The binder covers a patch of strands and loops on the host cell division inhibitor Icd-like protein from Pantoea. This surface mixes nonpolar side chains, including phenylalanine, valine and leucine, with positively charged lysine and arginine, and it takes in the beginning of the chain.

The target, possibly a single domain of the protein: MKIQYIATSTEGTLHIKSCVLRAFIHERVVRAALMAAPDARVTHTGTFVIHTRISGDPAQILAATRAARREEEE

The starting binder, a nanobody: QVKLEESGGGLVQAGGSLRLSCAASGRTDSLDLMGWFRQTPGKERELVAAIELSSGPPHYADSVKGRFTISRDNAKSTVYLQMNSLKPEDTAVYYCAALDFHDYATYWGPGTQVTVSS

The two are predicted to dock like this:
């Protein structure tokens, strides 16, 4: 799983990428991130790689990134 | 860059067998996962089978479990799909896919047609 945080002054984006064989863990990590960023926008793309993009307020997306990384370590 | 090329597709009667091959060339030492997808007209690609190139058990879609076997030859940078007990429902274009876990870059082959006649 790859977790990346990218931000401008006005928007943060959290990228979560997993291989297709890790869909269950990917969904758990995404859920943890979204709980920390209730106003975020979410998109899911890909077939072999599941790519979730979570974007919104930089402070919320930073909190979501920390939640995602904590959940990945479980 | 990685290039994938499928071979072994064709026409076979129901109950028959085919063996697909996917040869990877280029920067193949960075690849972590290879697999097979299939697509019928008007439907999305579906995962058929996948295998990690370092270790771990193969994974199969429920619709092919017990009939299809994925294997690898790391020295040749090649994966195989042995397809037994073929059904007309297995008719599709079969695509090889490869992935590295560093940047999650995905590579696809051009596809090979498999047609199972009744």
């Amino acid at each position: 799983m790859k977790i990346q945080y990218i931000a401008t002054s006005t928007e943060g984006t959290l990228h979560i990428k997993s291989c297709v064989l890790r869909a269950f863990i990917h969904e758990r990590v995404v859920r943890a991130a979204l709980m920390a960023a209730p106003d975020a926008r979410v998109t899911h793309t890909g077939t072999f790689v599941i790519h979730t993009r979570i974007s919104g307020d930089p402070a919320q997306i930073l909190a979501a990134t920390r939640a995602a990384r904590r959940e990945e370590e479980e | 860059q990685v290039k994938l090329e499928e071979s072994g597709g064709g026409l076979v009667q129901a109950g028959g067998s085919l063996r697909l091959s996917c040869a990877a060339s280029g920067r193949t030492d960075s690849l972590d996962l290879m697999g097979w997808f299939r697509q019928t007209p008007g439907k999305e690609r579906e995962l058929v089978a996948a295998i990690e190139l370092s270790s771990g058990p193969p994974h199969y879609a429920d619709s092919v479990k017990g009939r299809f076997t994925i294997s690898r030859d790391n020295a040749k940078s090649t994966v195989y799909l042995q397809m037994n007990s073929l059904k007309p429902e297995d008719t599709a274009v079969y695509y090889c896919a490869a992935l590295d876990f560093h940047d999650y870059a995905t590579y696809w082959g051009p596809g090979t047609q498999v047609t199972v006649s009744s």

Residues are numbered sequentially along each chain, without an antibody numbering scheme. The nanobody meets the target with its framework and its three binding loops, CDR1, CDR2 and CDR3. Each mutant is compared with its parent, the best design up to that point. All structures and binding changes are computed rather than measured, reflecting a model's assessment of each interface.

What does A97E+Y104E, which puts two glutamates into CDR3, do to the starting design?

Prediction: The modelled interaction gets much weaker. In the parent, Ala97 rests against target Phe48, while Tyr104 hydrogen-bonds to the backbone of target Met1 and lies against Met1, Lys2, Lys17, Ser18, Cys19 and Val49. The mutant cannot be placed reliably. Burying charge may be costly, but the two substitutions cannot be judged separately.

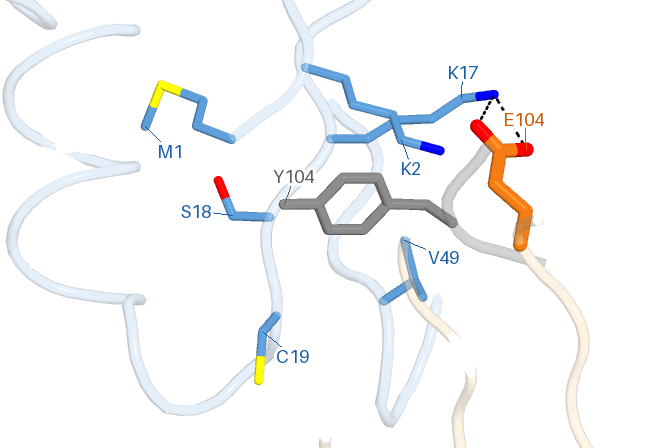
Y104E beside target Met1, Lys2 and Lys17, with the old side chain gray, the new one orange and target residues blue. In every panel, a dashed line is a polar contact in that particular model; the text follows the consensus of the predictions, so the two can differ.

How does Y104H, an exchange of one aromatic ring for another, fare?

Prediction: It is predicted to destabilize the complex severely, and no dependable binding arrangement emerges. Histidine is smaller and more polar than tyrosine, so it probably makes a poor cover for the target surface around Lys2 and Val49.

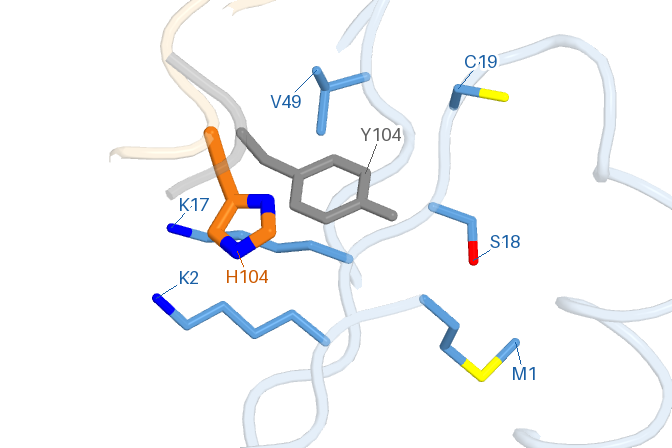
Y104H overlaid on the parent's pose, near target Met1, Lys2 and Val49.

What follows from E52M+L99F, in CDR2 and CDR3?

Prediction: This mutant is far less likely to bind, by the model. The parent's Glu52 forms a salt bridge with target Arg22, and its Leu99 nestles among target Cys19, Phe48 and Val49. Methionine cannot keep the charge pair and phenylalanine may be too bulky, but without a trustworthy structure either could be responsible.

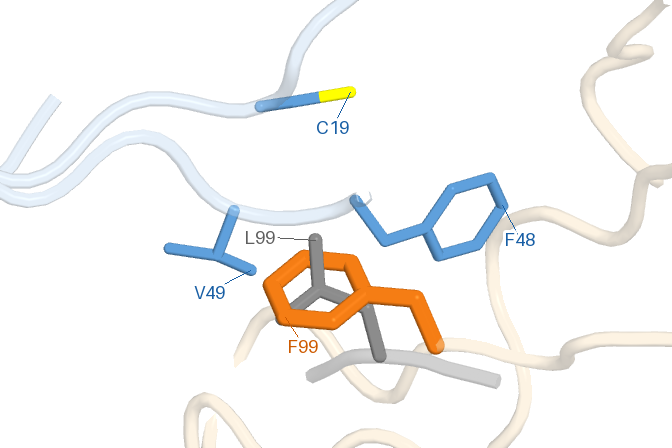
L99F among target Cys19, Phe48 and Val49.

What if the same leucine becomes its isomer, in L99I?

Prediction: Modelled binding is essentially unchanged. Isoleucine touches target Cys19, Phe48 and Val49 just as leucine does, suggesting that a nonpolar side chain of this size fits with either branching pattern. The parent keeps Leu99.

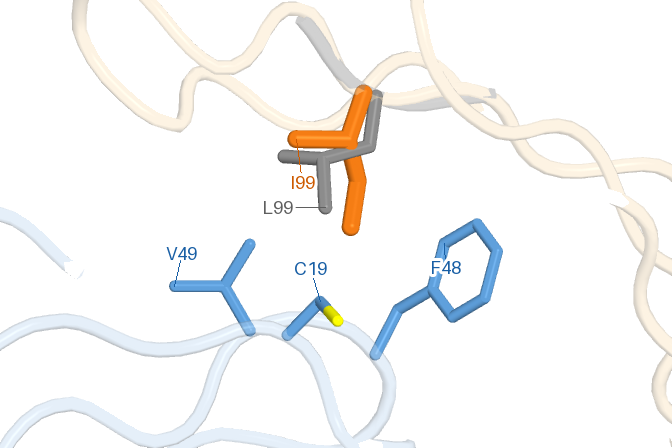
L99I with target Cys19, Phe48 and Val49.

What is the effect of L33D+T106E, which adds acidic residues to CDR1 and CDR3?

Prediction: The pair is predicted to strengthen binding, and this mutant becomes the parent. Binder Asp33 retains leucine's contacts with target Cys19 and Phe48 and adds a salt bridge to Arg22. Binder Glu106 touches target Phe48, as threonine did, but also hydrogen-bonds to the backbone of Phe48 and Val49. These polar links together seem to outweigh the contacts lost between binder Leu47 and target Val20, and between binder Phe101 and Tyr104 and target Cys19.

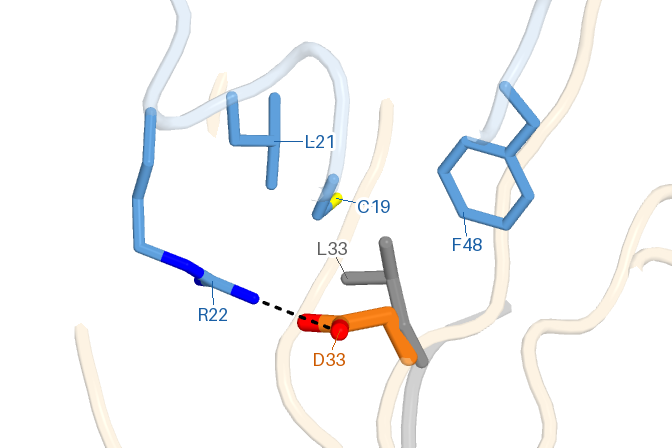
L33D near target Cys19, Leu21, Arg22 and Phe48.

Does removing the charge at binder position 33, with D33T, make a difference?

Prediction: The complex is predicted to be about as stable as before. Threonine keeps the contact with target Phe48 but gives up Cys19 and the Arg22 salt bridge, while binder Glu106 gains a hydrogen bond to the backbone of target Thr47. The bridge therefore looks dispensable, or at least replaceable. Asp33 stays in the parent.

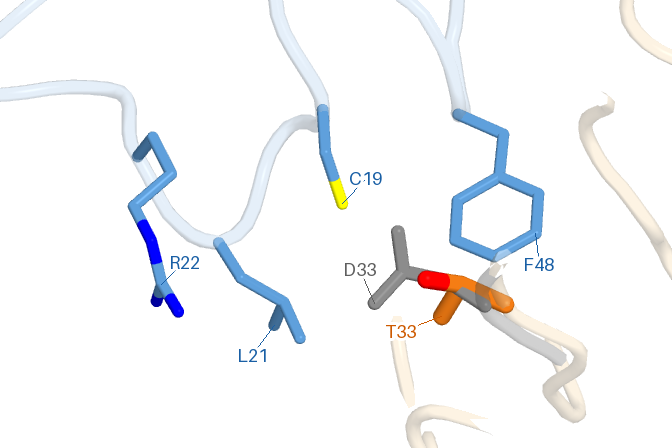
D33T alongside target Cys19, Arg22 and Phe48.

How does the complex respond to L99N+E106P in CDR3?

Prediction: The modelled interaction gets weaker. Binder Pro106 touches target Cys19 and Phe48 but lacks glutamate's hydrogen bonds to the backbone. Binder Asn99 leaves target Phe48 and Val49, keeping Cys19 and meeting Leu21. The nanobody shifts, with its Asp33 moving from target Cys19 and Phe48 toward Leu21 and Arg22. Both substitutions plausibly loosen the hold around target Phe48.

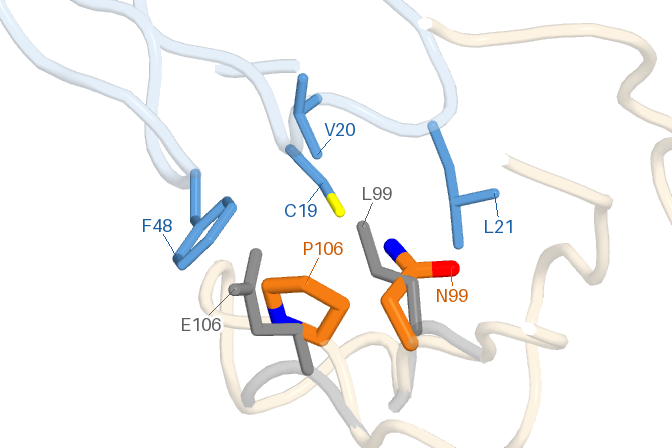
L99N+E106P with the parent overlaid on the new pose, near target Cys19, Val20, Leu21 and Phe48.

What about a nonpolar side chain at binder position 106, as in E106I?

Prediction: It is predicted to diminish binding sharply, leaving the nanobody's placement uncertain. Isoleucine could in principle lie against target Phe48, but its side chain cannot hydrogen-bond to the backbone of Phe48 and Val49. This single substitution suggests that glutamate's polar tip is what matters here.

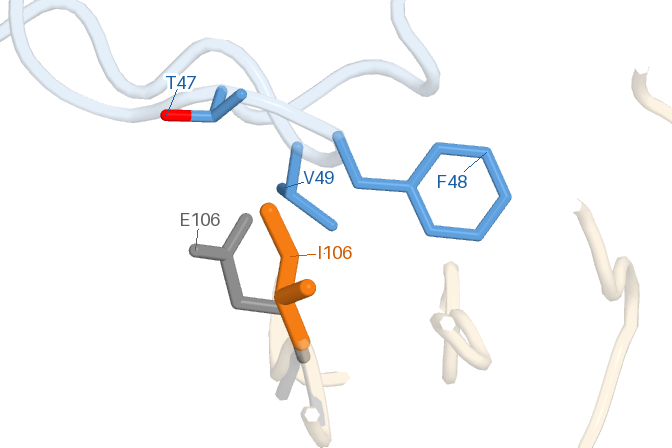
E106I superimposed on the parent's pose, with target Thr47, Phe48 and Val49.

What happens when CDR3 carries L99R+Y104P?

Prediction: Binding is predicted to weaken greatly, and the model settles on no convincing complex. Arginine brings length and charge to the nonpolar site formed by target Cys19, Phe48 and Val49. Proline removes tyrosine's ring and its hydrogen bond to target Met1, and it may also bend the loop. Either could explain the loss.

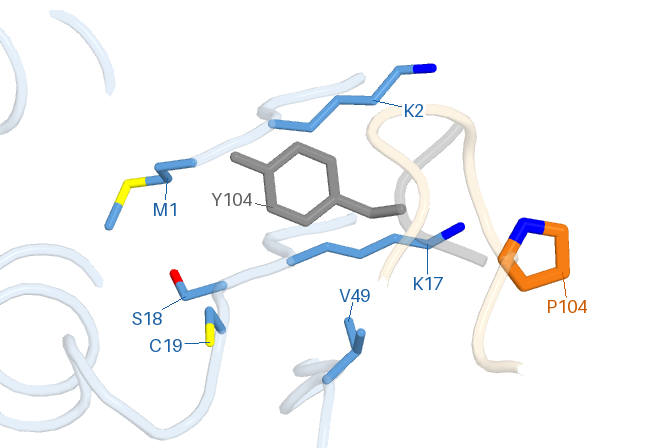
Y104P placed on the parent's pose, beside target Met1, Lys2 and Lys17.

How does H102F+E106D compare with the parent?

Prediction: It is about equally likely to bind, by the model, and is not carried forward. Binder His102 makes a backbone hydrogen bond with target Lys2, which phenylalanine only grazes. The shorter Asp106 bonds to the backbone of target Val49 but no longer to that of Phe48, though it touches both residues. Binder Tyr104 also loses target Val49. The contacts do not show what offsets these losses.

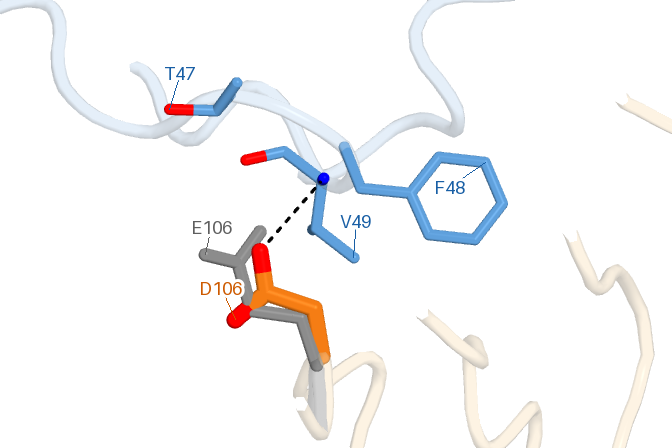
E106D next to target Thr47, Phe48 and Val49.

What does trading a ring for a branched aliphatic chain, in Y104I, do?

Prediction: The modelled interaction holds roughly steady. Isoleucine keeps contact with target Lys2 and Val49 while losing Met1, Lys17 and Ser18. Binder Phe101 now lies against target Met1, Lys2 and Lys17, which may compensate. Tyrosine's hydrogen bond thus appears optional when nonpolar groups cover this surface. The parent retains Tyr104.

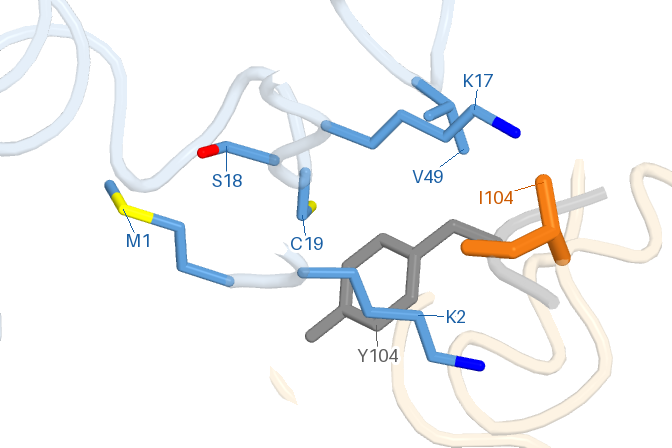
Y104I with target Met1, Lys2, Lys17 and Val49.

What comes of introducing opposite charges with A97E+Y104R?

Prediction: The pair is predicted to destabilize the complex strongly, with no reliable structure to inspect. Glutamate again replaces the small alanine next to target Phe48, and arginine puts positive charge where tyrosine lay against target Lys2 and Lys17. Both look unfavorable, though their shares are unknown.

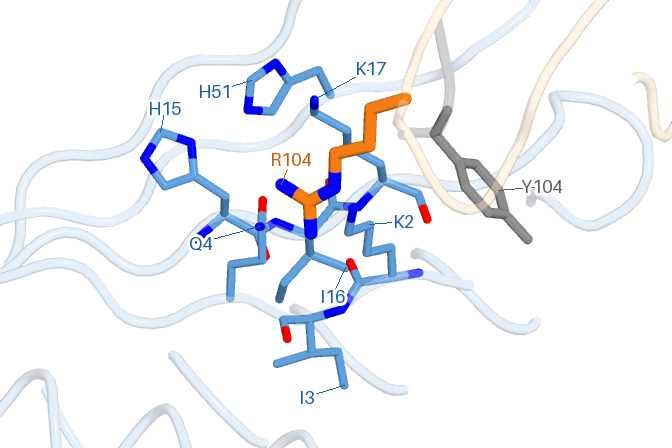
Y104R overlaid on the parent's pose, near target Lys2, Gln4, His15 and Lys17.

What is the result of L31D in CDR1?

Prediction: It is predicted to boost binding, and it joins the parent. Neither leucine nor aspartate at this position contacts the target consistently. Elsewhere, binder Glu52 gains contact with target Leu21, and binder Glu106 adds a hydrogen bond to the backbone of target Thr47. Binder Asp33 loses target Phe48 and its salt bridge to Arg22, and binder Tyr104 loses target Val49. These exchanges offer no clear explanation, although an indirect effect of loop shape or overall charge is possible.

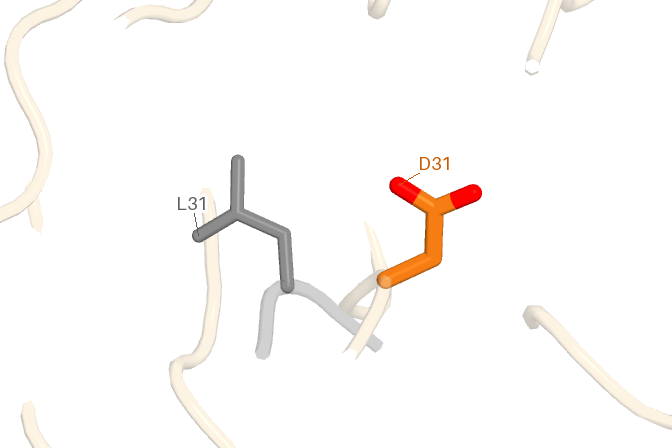
L31D, with no target residue close enough to be drawn.

How does this parent respond to A97V+E106A?

Prediction: The mutant is much less likely to bind, by the model, and its position on the target is unresolved. Alanine cannot reproduce the hydrogen bonds from binder Glu106 to the backbone of target Thr47, Phe48 and Val49. Valine at binder position 97 may also crowd target Phe48, so neither substitution can take all the blame.

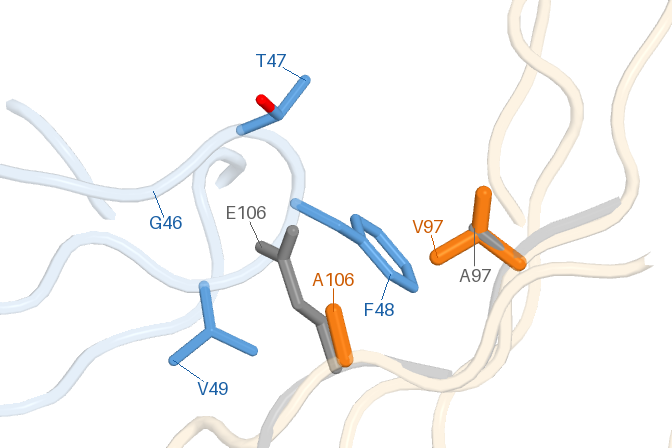
A97V+E106A set on the parent's pose, with target Gly46, Thr47, Phe48 and Val49.

What does A97R do on its own?

Prediction: The modelled interaction gets far weaker, and no credible docked arrangement remains. Alanine offers target Phe48 just a methyl group, and a long, charged arginine probably cannot fit the same space. That agrees with the glutamate and valine mutants at this position, although each of those carries a second substitution.

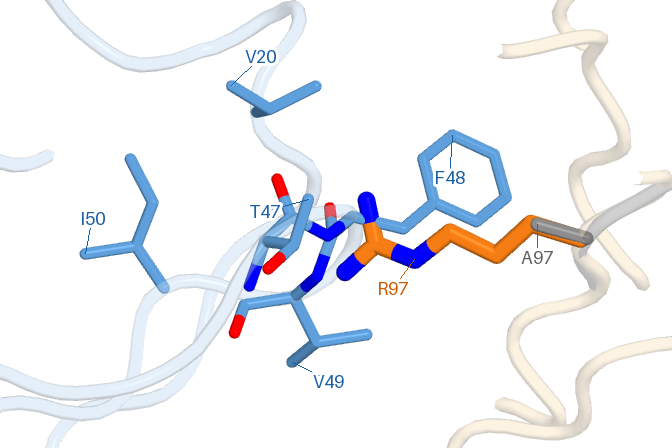
A97R superimposed on the parent's pose, near target Val20, Thr47, Phe48 and Val49.

What if a CDR1 glycine acquires an amide side chain through G35N?

Prediction: This is predicted to diminish binding drastically. Binder Gly35 only brushes target Phe48. The mutant's binding geometry is uncertain, but asparagine may be too large or too polar for the gap beside that ring.

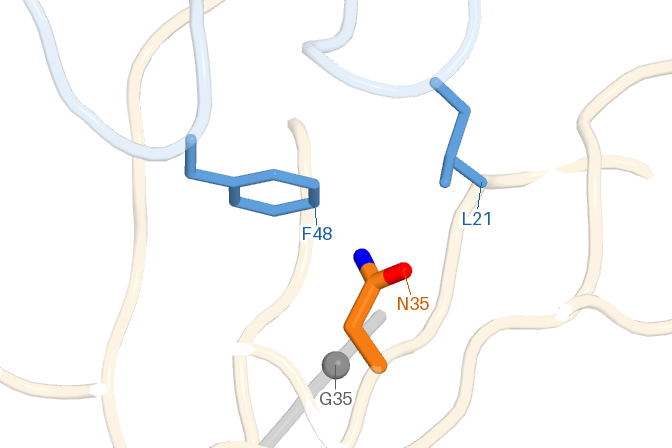
G35N beside target Leu21 and Phe48.

How does E106D fare as a single substitution?

Prediction: It is predicted to weaken binding. Glutamate hydrogen-bonds to the backbone of target Thr47, Phe48 and Val49, whereas aspartate bonds only to Val49, probably for lack of reach. New contacts from binder Asp106 and Trp108 to target Phe48 do not appear to compensate. The earlier neutral result involves H102F and a parent without the bond to target Thr47, and either might account for the difference.

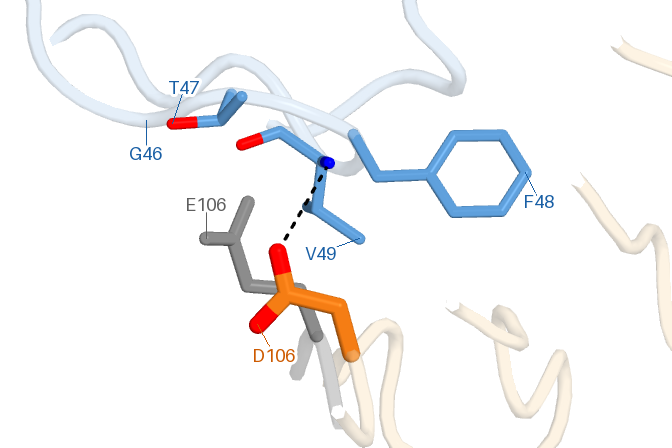
E106D alongside target Gly46, Thr47, Phe48 and Val49.

What does G35A+A105E, in CDR1 and CDR3, do to the complex?

Prediction: The pair is predicted to stabilize the complex, and both substitutions are kept. Binder Ala35 sits against target Phe48, which glycine hardly reached, so a methyl group seems to fit where asparagine does not. Binder Ala105 only skimmed target Val49, whereas Glu105 forms a salt bridge with target Lys17. Binder Asp33 also regains target Phe48, while binder Ala50 loses target Leu21. The gain could come from either substitution or both.

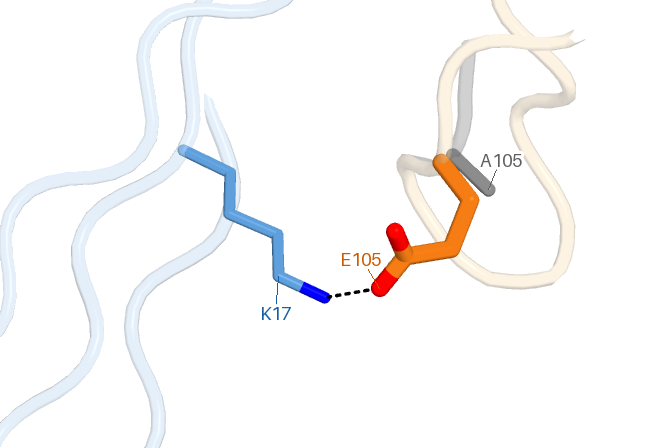
A105E with target Lys17.

The best design overall carries L31D+L33D+G35A+A105E+T106E. It is predicted to bind far better than the starting nanobody, and its interface is modelled with confidence.

Its sequence: QVKLEESGGGLVQAGGSLRLSCAASGRTDSDDDMAWFRQTPGKERELVAAIELSSGPPHYADSVKGRFTISRDNAKSTVYLQMNSLKPEDTAVYYCAALDFHDYEEYWGPGTQVTVSS

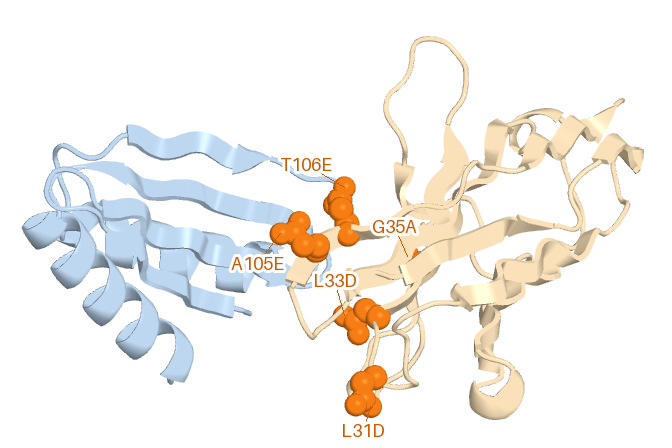
The whole final complex, with the target pale blue, the binder pale orange and side chains that differ from the start as orange spheres.

The predictions favor a binder that fits closely around target Phe48. That means small alanines at binder positions 35 and 97, and a medium-sized nonpolar residue, leucine or isoleucine, at 99. Binder position 33 accepts aspartate or threonine. Framework Phe37 and Trp108 also line this part of the target, though neither is varied. Alongside this packing, the model prefers glutamate at binder position 106, apparently because it is long enough to hydrogen-bond along the target backbone from Thr47 to Val49.

Around that core, the favored design pairs binder Glu52 with target Arg22 and binder Glu105 with target Lys17, although neither pairing is tested alone. Binder Asp31 helps without a lasting contact. Binder position 104 does best with a substantial hydrophobic side chain, tyrosine or isoleucine, against the surface near target Lys2.

The predictions argue against side chains larger than alanine at binder positions 35 and 97, nonpolar residues at 106, and histidine at 104. On the weaker evidence of paired substitutions, they also discourage aromatic, polar or charged residues at 99, and charged residues or proline at 104.